# Fitting a helical minibinder to a bacterial VOC domain-containing protein

The site on this bacterial VOC domain-containing protein poses a problem of mixed chemistry. A strand and the loop after it display methionine, isoleucine, proline and phenylalanine, with lysine and arginine close by. A binder has to cover the nonpolar groups while leaving charges and backbone polar groups access to water or a partner.

Target sequence: MRPPVAPYLTVSPAMAAIAYYVSVFGARQKAIMPAFDGVRIMHCELEINGGSVMLADAFSEFGHTRVPLPGELATASVSLEYAEAKMVDDIFAKATGLGAKGETNPVNSFWGTRVATFRDPFGHRWILNAPIA

Starting binder, 75 residues: SKKFKKKLEKTSKEFREFVKAGIFQMTDEEIKENLKYLKEIYGNDPKKKELYEDYVDLHKLYRGDEKIEKIVKEL

Modelled complex:
Amino acid sequence: MRPPVAPYLTVSPAMAAIAYYVSVFGARQKAIMPAFDGVRIMHCELEINGGSVMLADAFSEFGHTRVPLPGELATASVSLEYAEAKMVDDIFAKATGLGAKGETNPVNSFWGTRVATFRDPFGHRWILNAPIA
Amino acid sequence: SKKFKKKLEKTSKEFREFVKAGIFQMTDEEIKENLKYLKEIYGNDPKKKELYEDYVDLHKLYRGDEKIEKIVKEL
């Protein structure tokens, strides 16, 4: 069954973004649909941490989407909940080691969570959360 | 369709291998769910029916005609 709600990200190139999300999050491809231009991915669904994230290349000729611009403040973020605080640190390290820009290095929040945030190389913002103990 | 296969064959090897790997990773149930969705959005519109058929052919190309035909028949 398709998820009732899922983020749908615009990325470029989508092949590189998929590879990045597999490496950083251990994402698993659940669906892939190429465009008939032989370059772009029309649709991809990834399973990340038990949930779904969808993505596609930009199809600016249709006038509905674009990729995030360099330096642009995020208007949406994808928040991920993990079972253990170590996962936050490990994923943040993988993300930044593969080109993400860290925003909030892993830190213990006053409300009892391990938190980190980063911008991935495709301009999307991610929030990592886990309980401290 | 044969037209879809010809289109795909003109793409880079890297692109084809990426798409192939993506389809090989899908479970049979994921394929069924995906093809059901594509049928709903494309297969019932005469202007878009060829696109649905091309995606069916894409799955056949990498997962086999018999398996995909069985799934499609159940839709």
């Amino acid at each position: 069954m398709r998820p009732p709600v899922a983020p749908y990200l615009t990325v470029s190139p989508a092949m590189a973004a998929i590879a990045y999300y597999v490496s950083v999050f251990g994402a698993r491809q659940k669906a892939i649909m190429p465009a008939f231009d032989g370059v772009r991915i029309m649709h991809c669904e990834l399973e990340i941490n038990g949930g779904s994230v969808m993505l596609a290349d930009a199809f600016s000729e249709f006038g509905h989407t674009r990729v995030p611009l360099p330096g642009e403040l995020a208007t949406a973020s994808v928040s991920l909940e993990y079972a253990e605080a170590k996962m936050v640190d490990d994923i943040f390290a993988k993300a930044t080691g593969l080109g993400a820009k860290g925003e909030t290095n892993p830190v213990n929040s006053f409300w009892g969570t391990r938190v980190a945030t980063f911008r991935d190389p495709f301009g999307h913002r991610w929030i990592l959360n886990a309980p401290i103990a | 369709s044969k037209k879809f296969k010809k289109k795909l064959e003109k793409t880079s090897k890297e692109f084809r291998e990426f798409v192939k790997a993506g389809i090989f990773q899908m479970t049979d149930e994921e394929i069924k769910e995906n093809l059901k969705y594509l049928k709903e959005i494309y297969g019932n519109d005469p202007k878009k029916k060829e696109l649905y058929e091309d995606y069916v052919d894409l799955h056949k190309l990498y997962r086999g005609d018999e398996k995909i035909e069985k799934i499609v028949k159940e839709l």

All structures and effects described here are computed rather than measured, and each outcome comes from comparing predicted interfaces.

At the start, the binder's helix 2 lies against target Met15, Ile18, Ile32 and Pro34. Helix 3 reaches target Arg28, Lys30 and Met33, while helices 1 and 4 meet at target Phe36. Each candidate is built on, and compared with, the best design so far, called the template. Mutations always refer to the binder.

## Helices 1 and 2 and the adjoining loops

The first candidate, p.Phe18Tyr in helix 2, is expected to reduce affinity. The phenylalanine rests against target Met15, Ile18 and Ile32, all nonpolar. An added hydroxyl could be costly to bury there, but the variant cannot be placed reliably, so its contacts are unknown. Phenylalanine stays.

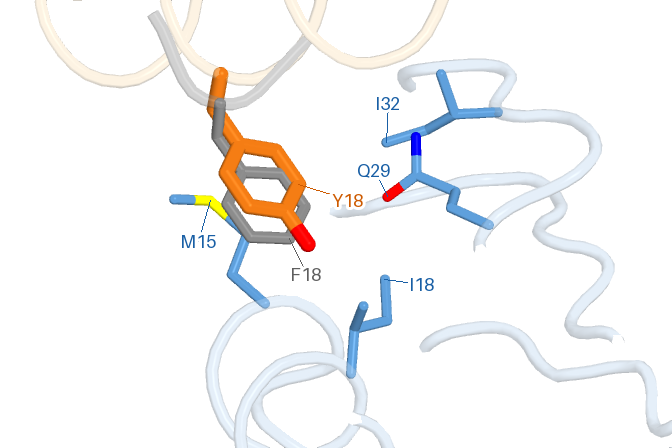
The p.Phe18Tyr site, with the old side chain in gray, the new one in orange, and target Met15, Ile18, Gln29 and Ile32 in blue. In every panel, a dashed line is a polar contact in that particular model; the text goes by what most predictions agree on, which may be fewer bonds.

In helix 1, p.Leu8Tyr is predicted to stabilize the complex. Leucine has no consistent contact with the target, whereas tyrosine just reaches target Phe36. Binder Phe15 meanwhile loses its contact with target Arg40. A meeting of aromatic rings may help, although so light a touch is a thin explanation. This candidate becomes the template.

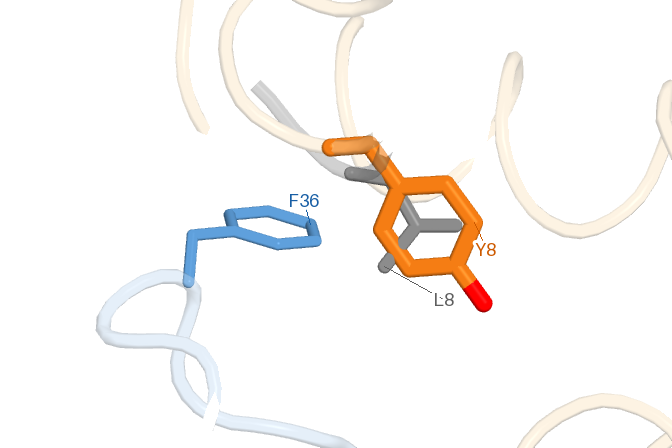
Mutation p.Leu8Tyr beside target Phe36.

With p.Phe4Trp in helix 1 and p.Phe15Ile in helix 2, computed binding goes down. Tryptophan preserves the contact with target Phe36. Isoleucine keeps target Met15 and Val39 but gives up Pro34 and Gly38, and other contacts shift around the interface. Reduced coverage of the target loop is a plausible cause, though neither mutation is tested alone. Both are dropped.

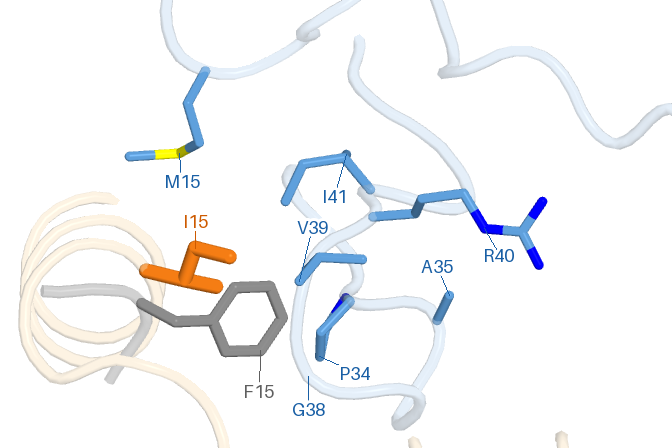
Mutation p.Phe15Ile with target residues including Met15, Pro34, Gly38 and Val39.

The helix 2 pair p.Glu14Leu and p.Gln25Glu is predicted to be severely damaging. In the template, binder Glu14 touches target Met15, and binder Gln25 touches target Gln29. The pair removes a negative charge at one end of the helix and adds one at the other. No dependable bound arrangement emerges to show which matters, and the template stands.

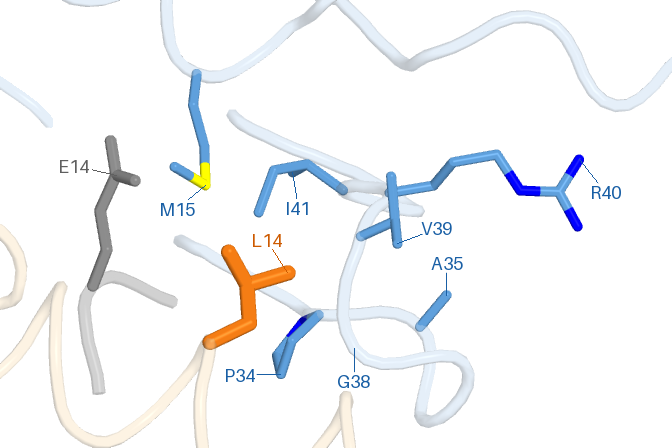
Mutation p.Glu14Leu, with the variant laid onto the earlier design's pose, near target Met15, Pro34 and Gly38 to Ile41.

Combining p.Ser12Leu and p.Met26Gln, in the loops flanking helix 2, is expected to reduce affinity sharply. The serine grazes target Gly38, and the methionine lies against target Lys30 and Ala31. Leucine might crowd the first site, or glutamine might be too polar for the second, but the variant's position is too uncertain to tell. Neither is kept.

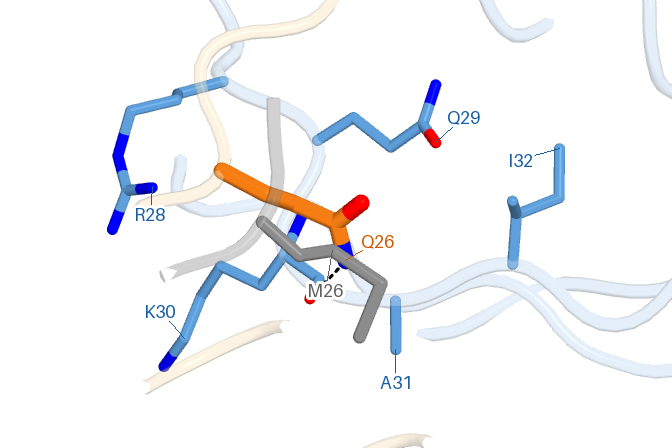
Mutation p.Met26Gln alongside target Arg28 to Ile32.

## Helix 2 facing the target's helix and strand

For p.Phe18His, the predicted effect is negative. In the current template, the phenylalanine contacts target Met15, Ile18, Ile32 and Ile41, while histidine retains only Met15. Binder Glu14 also loses target Met15, and binder Leu51 and Asp54 lose target Phe36. The smaller, more polar ring seems a poor match for the isoleucines, and it is set aside.

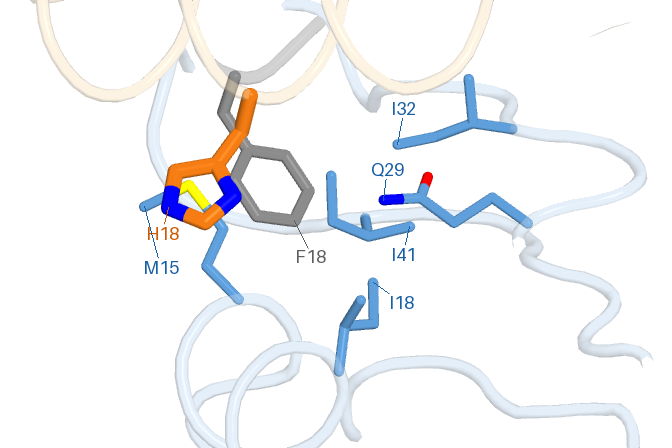
Mutation p.Phe18His among target Met15, Ile18, Gln29, Ile32 and Ile41.

At the same position, p.Phe18Glu is predicted to destabilize the complex greatly. The ring that covers the nonpolar patch is gone, and the variant has no trustworthy placement. A likely reason is the high cost of stripping water from a carboxylate among hydrophobic side chains. The template is unchanged.

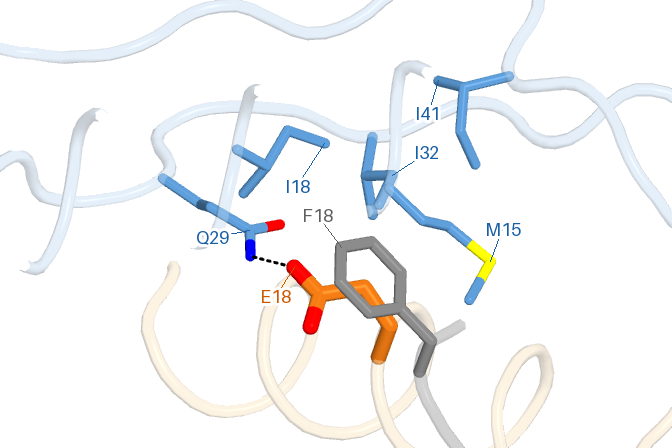
Target Met15, Ile18, Gln29, Ile32 and Ile41 around p.Phe18Glu.

Pairing p.Phe18Leu with p.Glu30Asp in helix 3 sends computed binding down. Leucine reaches the same target residues as phenylalanine, and aspartate keeps both the salt bridge to target Arg28 and the contact with target Lys30. Elsewhere, binder Glu14 loses target Met15, while the gains include a backbone hydrogen bond between binder Gln25 and target Arg28. These contacts do not readily explain the decline, though smaller side chains may fit the same partners less snugly. Both mutations are discarded.

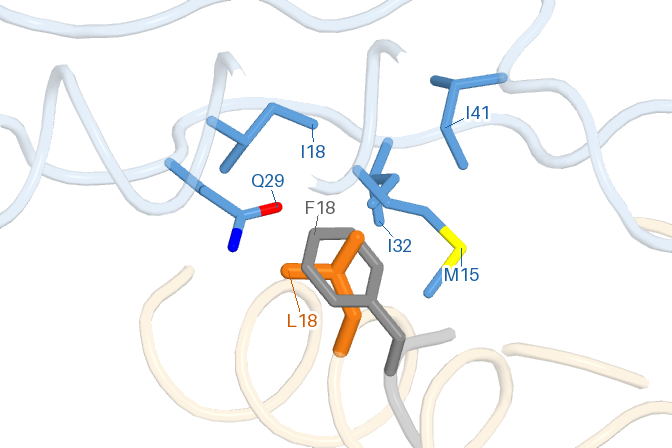
Mutation p.Phe18Leu with target Met15, Ile18, Gln29, Ile32 and Ile41.

At the end of helix 2, p.Gln25Trp has a strongly negative predicted effect. The original glutamine sits against target Gln29, a polar neighbour. A bulky indole may not fit there, but the modelled complex is too doubtful to confirm a clash. Glutamine remains.

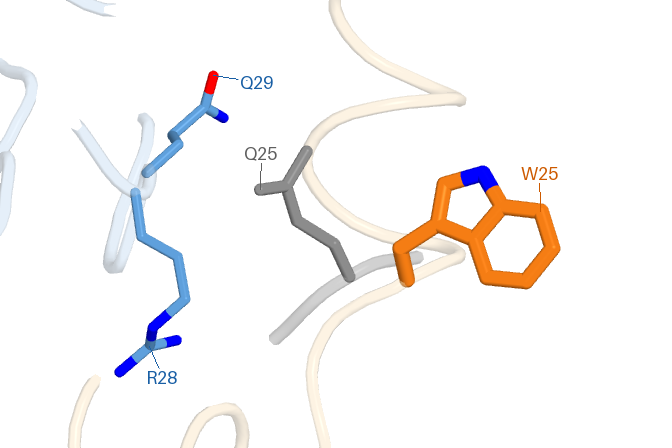
Mutation p.Gln25Trp near target Arg28 and Gln29.

## Along the target strand from Arg28 toward Phe36

The candidate carrying p.Glu30Val in helix 3 and p.His59Phe in helix 4 is expected to enhance affinity. Valine gives up the salt bridge to target Arg28 and only brushes target Lys30 and Ala31. Phenylalanine lightly touches target Ile32, where histidine has no stable target contact. Both bring nonpolar surface toward the strand, but this comparison cannot divide the credit. Both enter the template.

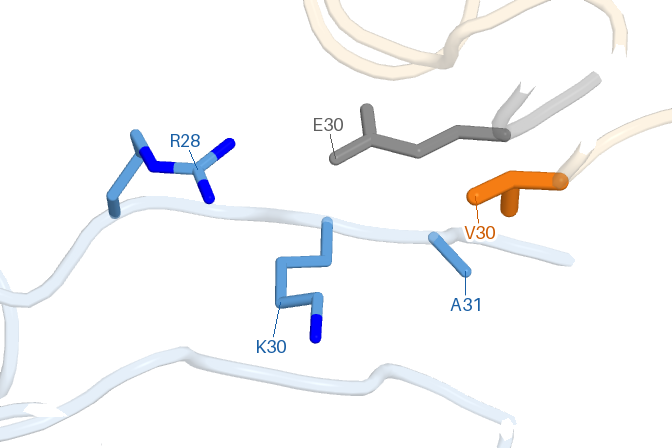
Mutation p.Glu30Val beside target Arg28, Lys30 and Ala31.

The helix 1 reversion p.Tyr8Leu is predicted to be damaging. The light contact with target Phe36 disappears, although binder Phe15 picks up target Arg40 and Ile41. Tyrosine is thus preferred over leucine in two backgrounds, which is better evidence of its value than its modest contact provides. It stays in the template.

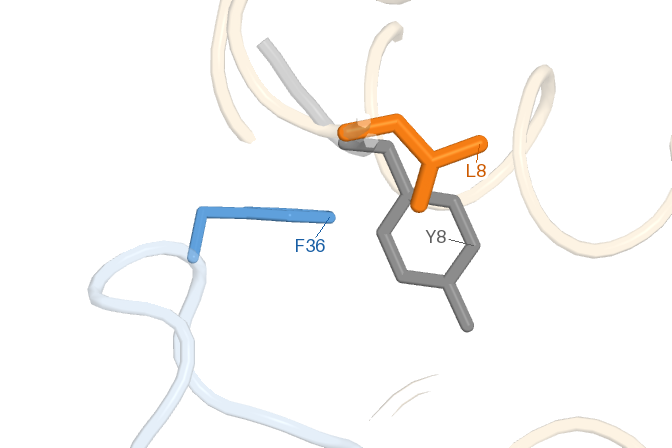
Mutation p.Tyr8Leu next to target Phe36.

Back in helix 3, p.Val30Asp is predicted to destabilize the complex. Aspartate trades valine's faint contacts with target Lys30 and Ala31 for a salt bridge to target Arg28. Binder Tyr8 also settles against target Phe36, and binder Met26 against target Lys30. An ion pair must repay the cost of partly dehydrating its charges, and this short side chain may fail to do so. Aspartate also tends to weaken helices. Valine is retained.

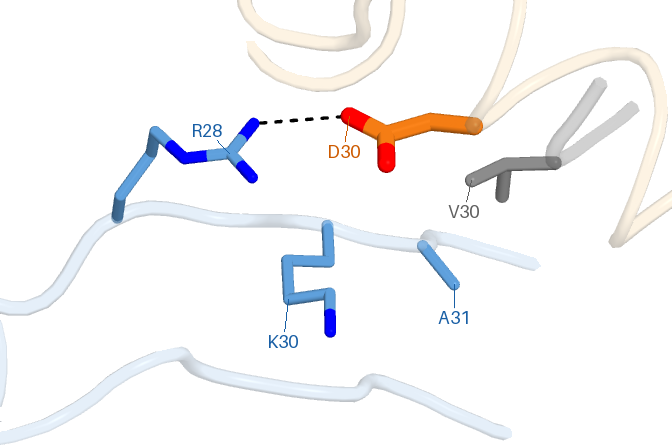
Target Arg28, Lys30 and Ala31 with p.Val30Asp.

Further along helix 3, p.Leu38Ala is predicted to be advantageous. Leucine presses against target Met33, which alanine hardly reaches, so the local contact does not explain the gain. In the resulting design, binder Asn34 and Phe59 both contact that methionine, suggesting that a smaller residue may leave its neighbours room to fit. Alanine is also a good helix former. This becomes the template.

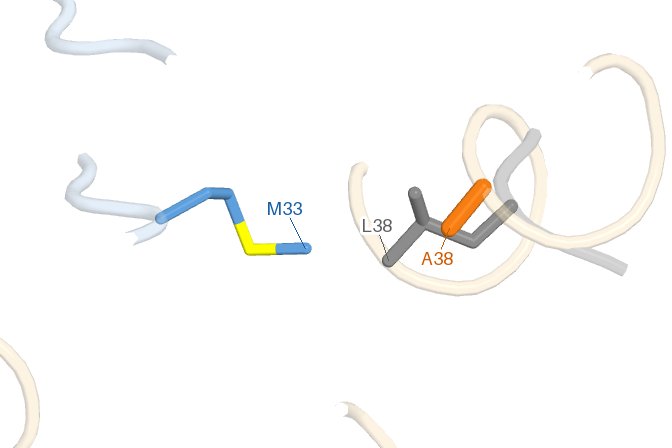
Mutation p.Leu38Ala opposite target Met33.

The reversion p.Val30Glu is predicted to be tolerated, with computed binding essentially unchanged. Glutamate replaces valine's contact with target Ala31 by a salt bridge to target Arg28 and packing against target Lys30. Among other shifts, binder Asn34 gains a hydrogen bond to the backbone of target Ile32, while binder Asn34 and Phe59 lose target Met33. The tie suggests that p.His59Phe supplies the earlier paired gain, although the background now differs. The template keeps valine.

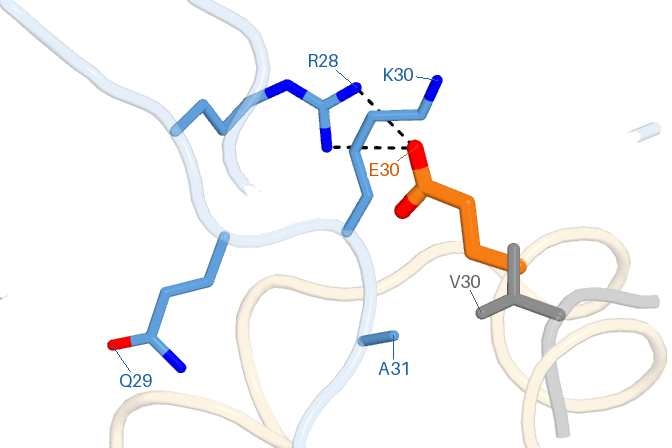
Mutation p.Val30Glu alongside target Arg28 to Ala31.

## Around the target's Phe36 loop and the interface rim

Together, p.Thr11Leu in the first loop and p.Asp54Ile in helix 4 are expected to reduce affinity greatly. Threonine lies against target Gly38, and aspartate against target Phe36. Both replacements are hydrophobic and might disturb the fit to this loop or the binder's own fold. Without a credible bound structure the cause stays open, and neither is carried forward.

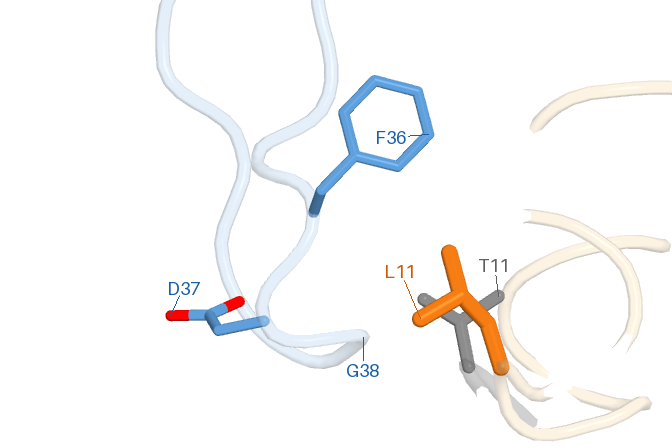
Mutation p.Thr11Leu near target Phe36, Asp37 and Gly38.

When p.Lys7Arg in helix 1 accompanies p.Phe18Tyr in helix 2, computed binding goes down steeply. The lysine only skims target Phe36, whereas the phenylalanine covers target Met15, Ile18, Ile32 and Ile41. Neither replacement can be positioned with confidence. The direction agrees with the earlier p.Phe18Tyr result, but the larger drop could reflect either the arginine or the changed background. The template stands.

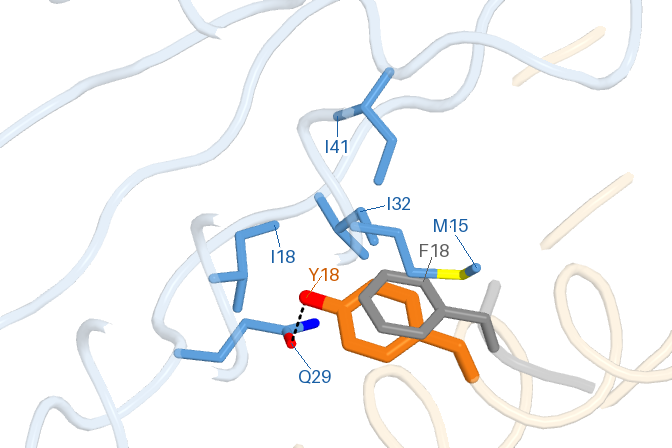
Mutation p.Phe18Tyr among target Met15, Ile18, Gln29, Ile32 and Ile41.

In the loop between helices 3 and 4, p.Lys48Phe is predicted to be highly damaging. Lysine has no persistent target contact, while phenylalanine meets target Phe62, outside the main site. That added contact does not account for the loss, though replacing a charged loop residue with an aromatic one might alter how the binder sits. Lysine is kept.

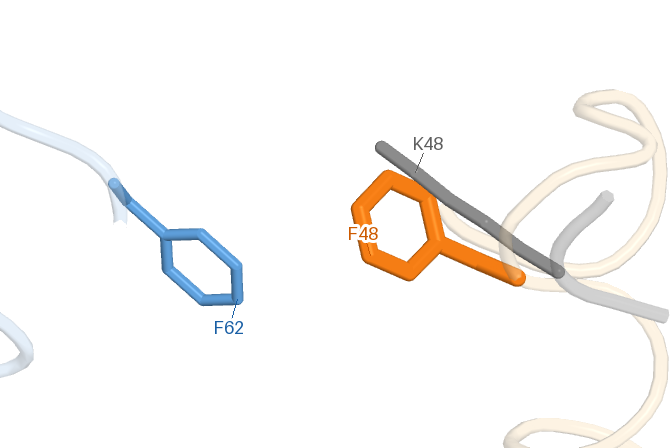
Mutation p.Lys48Phe with target Phe62.

## The interface as a whole

The best design carries p.Leu8Tyr, p.Glu30Val, p.Leu38Ala and p.His59Phe. Its computed binding is far better than that of the starting binder, although confidence in its predicted interface is only moderate.

Final binder: SKKFKKKYEKTSKEFREFVKAGIFQMTDEVIKENLKYAKEIYGNDPKKKELYEDYVDLFKLYRGDEKIEKIVKEL

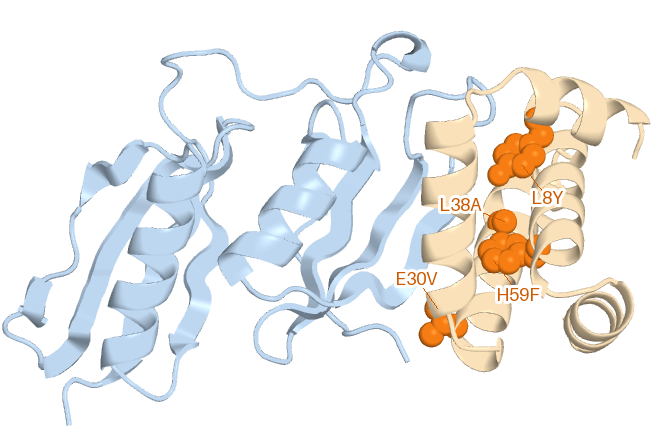
The final complex, with the target in pale blue, the binder in pale orange, and side chains that differ from the start as orange spheres.

The predictions favor a binder that covers the target's nonpolar surface with well-matched aromatic rings. Binder Phe18, against target Met15, Ile18, Ile32 and Ile41, is the clearest case, since every candidate that replaces it fares worse. Binder Phe15 spans target Met15, Pro34, Gly38 and Val39, and binder Phe59 meets target Met33, though the evidence for each comes from paired mutations. Near target Phe36, tyrosine is favored over leucine at binder position 8.

Helix 4 supplies much of the remaining interface. Binder Tyr55 lies across target Met33, Pro34 and Phe36 and hydrogen bonds to the proline's backbone, while binder Leu51 and Leu58 add nonpolar contact with target Phe36. Their roles rest on the modelled structure alone, since none is mutated. In helix 3, the predictions favor the smaller alanine over leucine at position 38, and valine or glutamate at position 30, where aspartate does worse despite its salt bridge.

The predictions argue against polar or charged groups at binder position 18, tryptophan at 25 and phenylalanine at 48. The paired mutations that put leucine or isoleucine in place of binder Thr11, Ser12, Glu14 or Asp54 also fare badly. The favored pattern is therefore a fitted aromatic centre that keeps these polar residues around it.